User: The target is Exodeoxyribonuclease VIII from Salmonella enterica: MDTEKTKSLDTGTAFHCRVLEPEEFSKRFIIAPEFNRRTSAGKEEEKTFLEECARTGITVLTAEEGRKIEFMYQSVMALTECIAGEVDQ

The starting nanobody, numbered sequentially along its chain, is: QVQLQESGGGLVQAGGSLRLSCAASERLSSINSMGWYRQAPGKEREFVATILDNGMTFYADSVKGRFTISRDNAKNTVYLQMNSLKPEDTAVYYCAASVVDPDRSGLYWGQGTQVTVSS

Expert: Every structure and outcome here is a prediction from evaluating modelled interfaces, not a measurement.

User: Should I expect N32K to boost binding?

Expert: No, expect a steep decline. In the binder's CDR1, N32 hydrogen-bonds to the backbone of target I31 and A32. With lysine, no reliable binding pose emerges, suggesting that a long, charged side chain cannot fit so near that backbone.

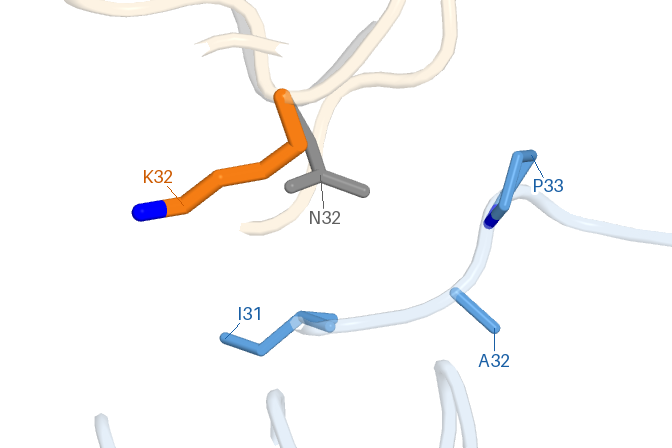
N32K is overlaid on the earlier pose beside target I31, A32 and P33, with the old side chain gray, the new one orange and target residues blue. The close-ups each come from a single predicted structure, whose polar contacts are dashed; only those that persist from model to model count as bonds in the text.

User: Is V100E something I'd regret ordering, binding-wise?

Expert: Probably; predicted binding gets worse. V100 in CDR3 rests against target I31, whereas the glutamate variant cannot be placed with confidence. An acid may be poorly suited to this nonpolar contact.

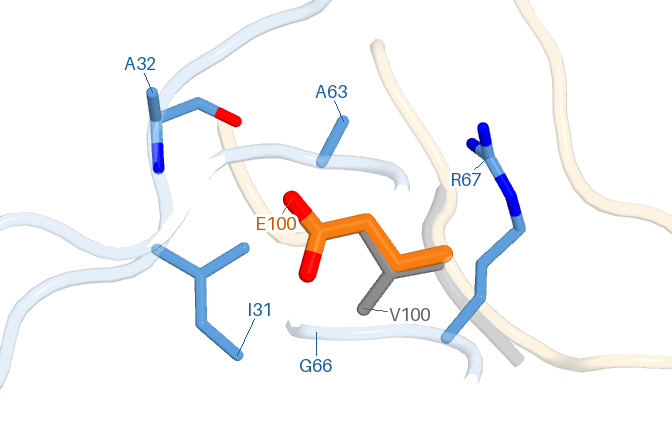
V100E is overlaid on the earlier pose near target I31, A63 and R67.

User: Is S98D predicted to improve on the starting design?

Expert: No, they are roughly equal. Serine and aspartate at this CDR3 position both hydrogen-bond to the backbone of target E34, which may explain the tie, although binder P102 loses contact with target E70 and Q74.

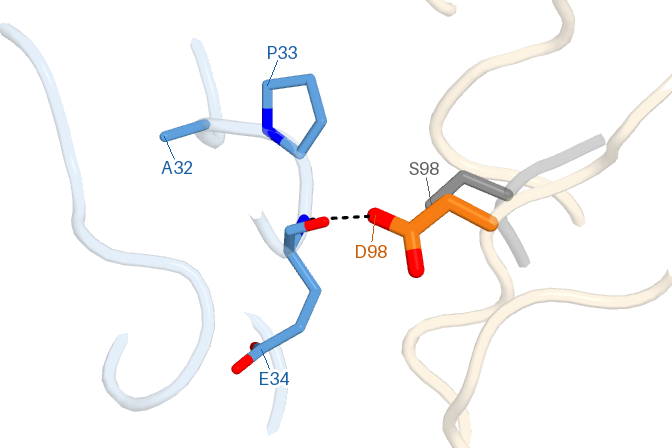
S98D is shown with target A32, P33 and E34.

User: Does L107R bring about stronger binding?

Expert: Yes, stronger binding is predicted. L107 in CDR3 has no consistent partner, but arginine forms a salt bridge with target E45 and a hydrogen bond to the target's E34 backbone. Its reach and positive charge likely put an idle position to use. This variant becomes the current lead.

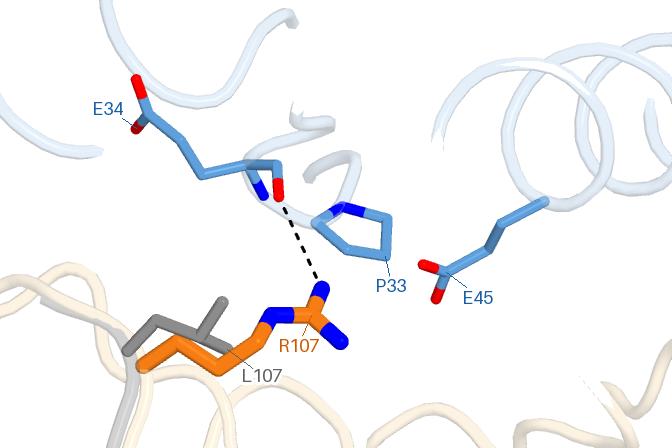
L107R is shown with target P33, E34 and E45.

User: What consequence does R107S have for binding?

Expert: Modelled binding becomes weaker. Short, neutral serine gives up both links to target E45 and E34, supporting the idea that arginine's length and charge matter. The current lead keeps R107.

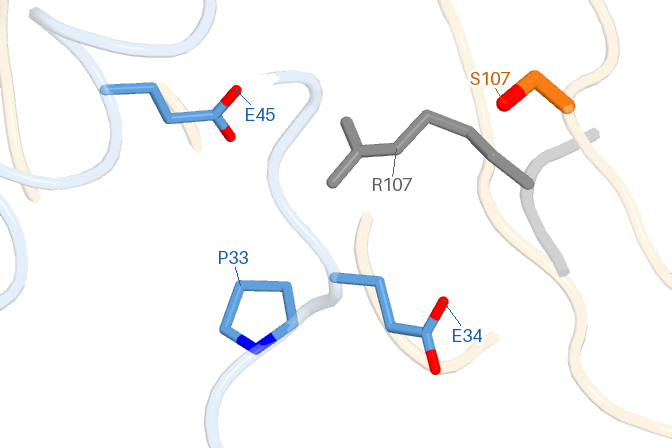
R107S appears beside target P33, E34 and E45.

User: Report the expected outcome of M56H relative to the current lead.

Expert: Binding is likely impaired. M56 in CDR2 lies against target F49 and E52, while histidine meets target I30 and T56 instead, and binder N54 loses its contact with that isoleucine. Flexible, nonpolar methionine may fit this surface better than a polar ring.

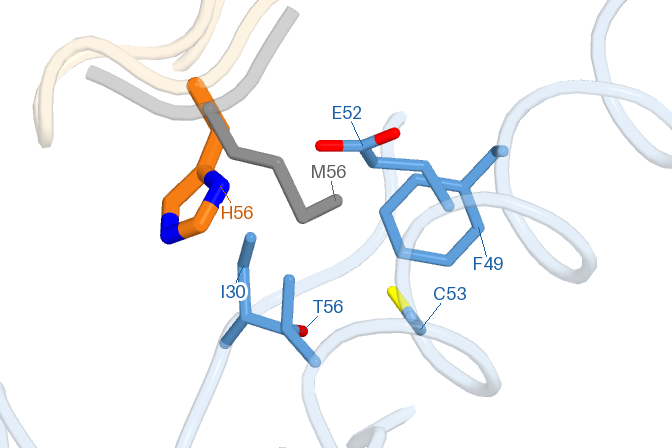
M56H is shown among target I30, F49, E52 and T56.

User: Should I expect V100K to boost binding?

Expert: No, expect little change. In the current lead, V100 only grazes target I31, A63 and R67, and lysine merely brushes target E70. That nearby acid may be why lysine is tolerated where glutamate is not, though no salt bridge forms. Valine stays.

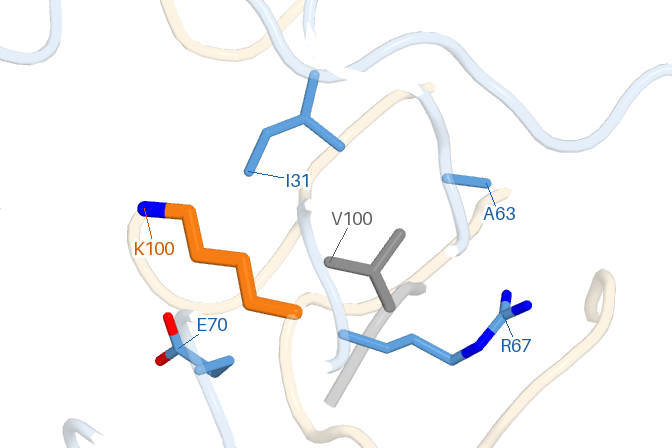
V100K appears with target I31, A63, R67 and E70.

User: Would I regret ordering T57R?

Expert: Not really; predicted binding is about the same. Either residue at this CDR2 position hardly reaches target E52, so adding a positive charge near an acid seems insufficient without an actual pairing. The replacement is not kept.

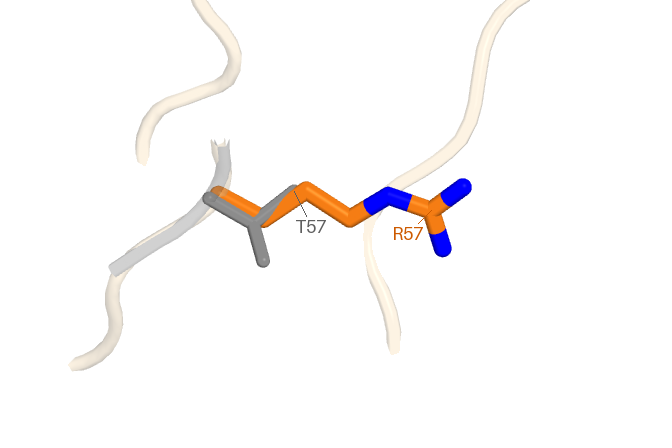
T57R is shown with no target residue close enough to draw.

User: Is D101S predicted to be an improvement on the current lead?

Expert: Yes, an improvement is predicted. D101 in CDR3 holds a negative charge close to target E70. Serine only skims target R67, so the benefit probably comes from relieving repulsion and letting the loop settle: binder V100 now nestles against target A63, G66 and R67. The current lead becomes D101S/L107R.

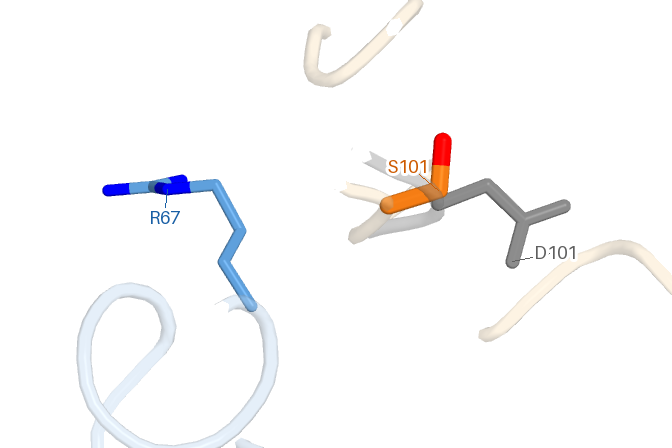
D101S is shown beside target R67.

User: Does S33D bring about stronger binding?

Expert: No, computed binding roughly matches the current lead. S33 in CDR1 scarcely meets target P33. Aspartate makes fuller contact and binder N32 regains its hold on target I31, but the new charge sits near target E45, and binder T50 and R107 each lose a hydrogen bond. These effects may cancel, and serine stays.

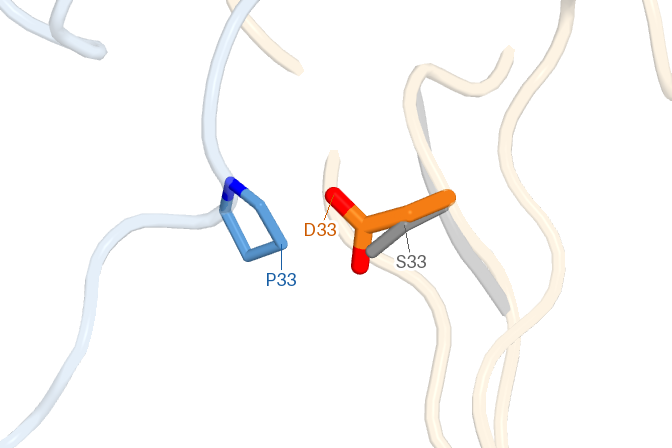
S33D appears next to target P33.

User: What does S33Y do to binding?

Expert: Binding is predicted to weaken. Tyrosine makes more contact than serine, covering target I31, A32 and P33 and hydrogen-bonding to the I31 backbone. However, binder L52, V100 and R107 lose their respective contacts with target P33, R67 and E34, and binder K64 nears the like-charged target R55. The ring may gain its place by displacing other parts of the interface.

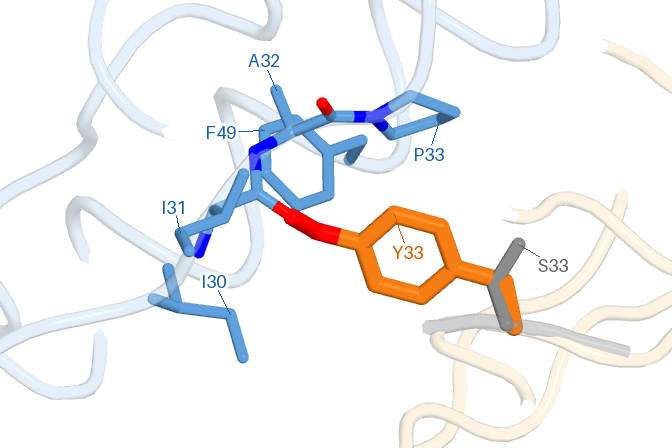
S33Y is shown with target I31, A32 and P33.

User: Report the expected binding outcome of P102K.

Expert: It likely falls below the current lead. P102 in CDR3 sits against target E70, F71 and Q74 on a helix. Lysine keeps the last two contacts but loses the glutamate despite their opposite charges. Proline's compact ring may provide both fit and loop rigidity.

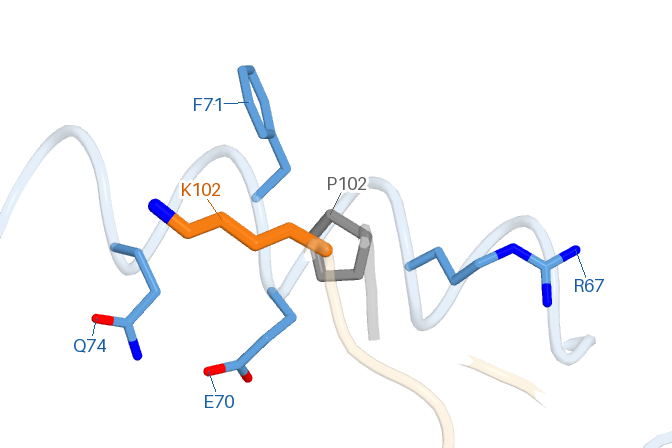
P102K appears beside target R67, E70, F71 and Q74.

User: Should I expect a boost from S98T?

Expert: No, expect a decline. Binder S98 now leans on target P33, whereas threonine makes only glancing contact with target P33 and E34, and binder R107 loses its hydrogen bond to the latter. Since aspartate is tolerated here in the starting design, branching next to the backbone may be the problem.

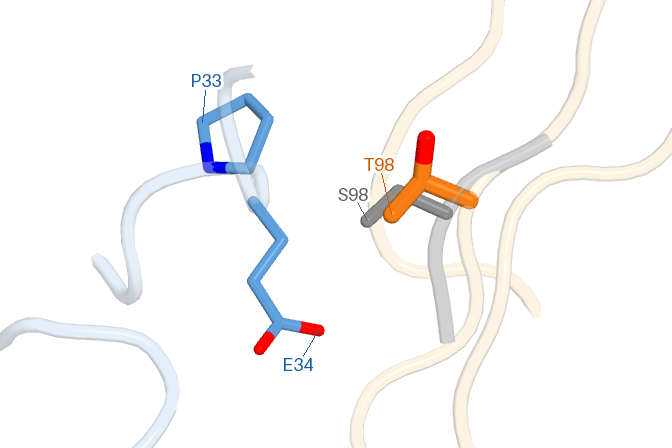
S98T is shown with target P33 and E34.

User: Is L52I a replacement I'd regret ordering?

Expert: Not really; modelled binding is essentially unchanged. Both isomers at this CDR2 position cover target I30, P33 and F49, a hydrophobic patch that appears to accept either shape. The current lead keeps leucine.

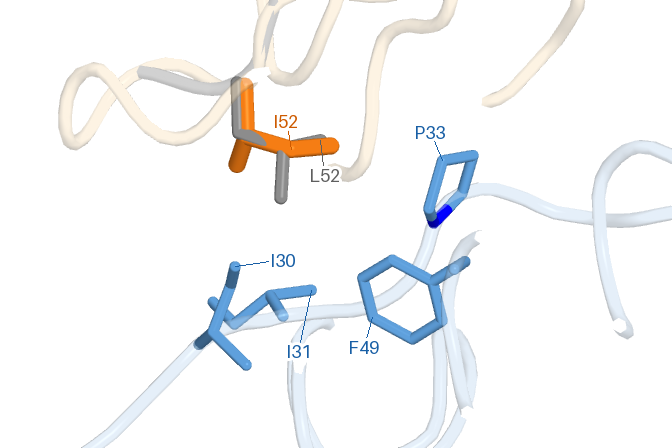
L52I appears among target I30, P33 and F49.

User: Is N32L predicted to improve on the current lead?

Expert: No, it is a predicted step backward. Binder N32 only lightly touches target I31 here, while leucine presses against target I31 and P33. Binder R107 loses its hydrogen bond to target E34, but that also happens harmlessly with S33D, so the contacts do not fully explain the decline. Together with N32K, it suggests a preference for a small polar residue.

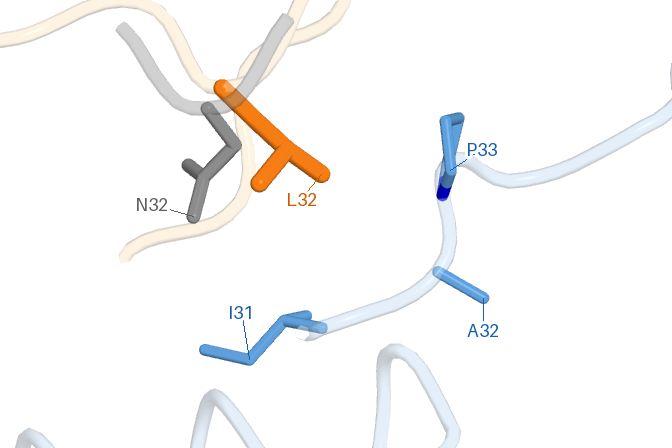
N32L is shown with target I31, A32 and P33.

User: Does L52Y bring about stronger binding than the current lead's?

Expert: Yes, stronger binding is expected. Tyrosine retains leucine's contacts with target I30, P33 and F49, and its broad ring plausibly covers them better. Binder N32 and N54 gain hydrogen bonds to the target backbone at I31 and S26, respectively, although a few contacts with target E45 and E52 disappear. L52Y joins the current lead.

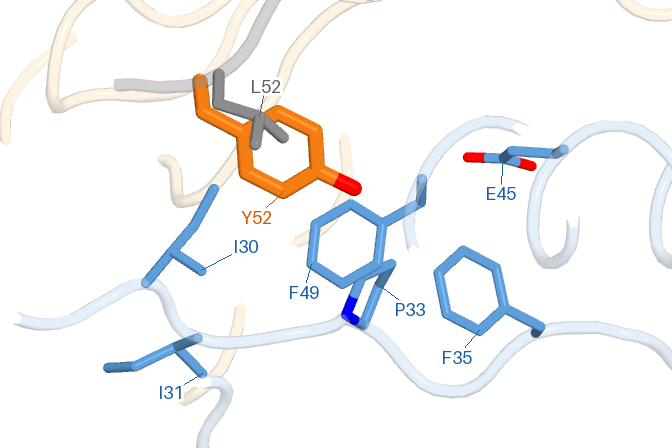
L52Y appears among target I30, P33, F35 and F49.

User: What consequence does Y52V have for binding?

Expert: Predicted binding becomes weaker. Valine reaches target I30 but loses P33 and F49, and binder N54 lets go of target S26. It seems too short for a patch that leucine, isoleucine and tyrosine all span, so Y52 stays.

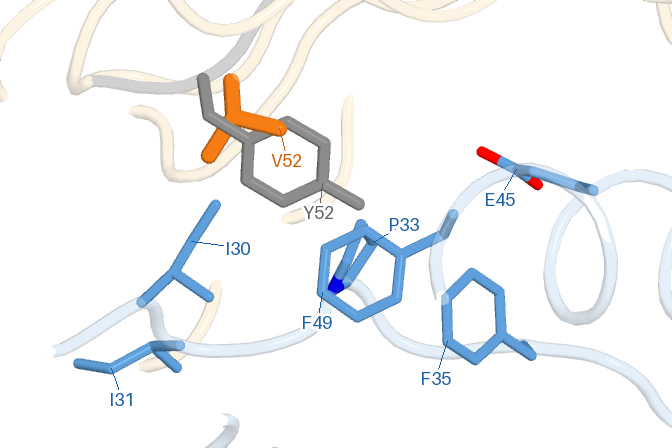
Y52V is shown with target I30, P33, F35 and F49.

User: Which design ranks highest overall?

Expert: L52Y/D101S/L107R, which has a confidently modelled interface and is predicted to bind far better than the start: QVQLQESGGGLVQAGGSLRLSCAASERLSSINSMGWYRQAPGKEREFVATIYDNGMTFYADSVKGRFTISRDNAKNTVYLQMNSLKPEDTAVYYCAASVVSPDRSGRYWGQGTQVTVSS

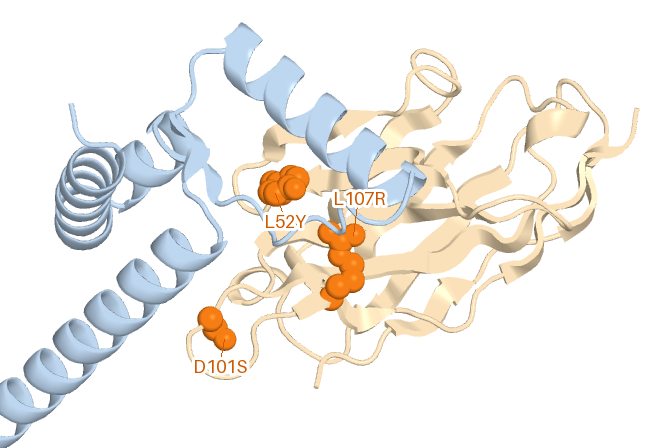
The whole final complex shows the target in pale blue and the binder in pale orange, with side chains that differ from the start as orange spheres.

User: What does this target want from a binder?

Expert: The predictions favor tyrosine at binder position 52 over target I30, P33 and F49, arginine at binder 107 to pair with target E45, and a small neutral residue at binder 101 near target E70. They also favor keeping the binder's N32 against the target backbone, flexible M56 in CDR2, and compact V100 and P102 along the target helix. Binder Y37, E44, F47, N54 and F58 add modelled contacts, but no variant probes them.

In the binder, the predictions argue against acids at 100 or 101, lysine or leucine at 32, a bulky ring at 33, histidine at 56, threonine at 98, lysine at 102, and short side chains at 52 or 107. Extra contact or charge appears to help most when it meets a complementary partner without crowding the rest of the interface.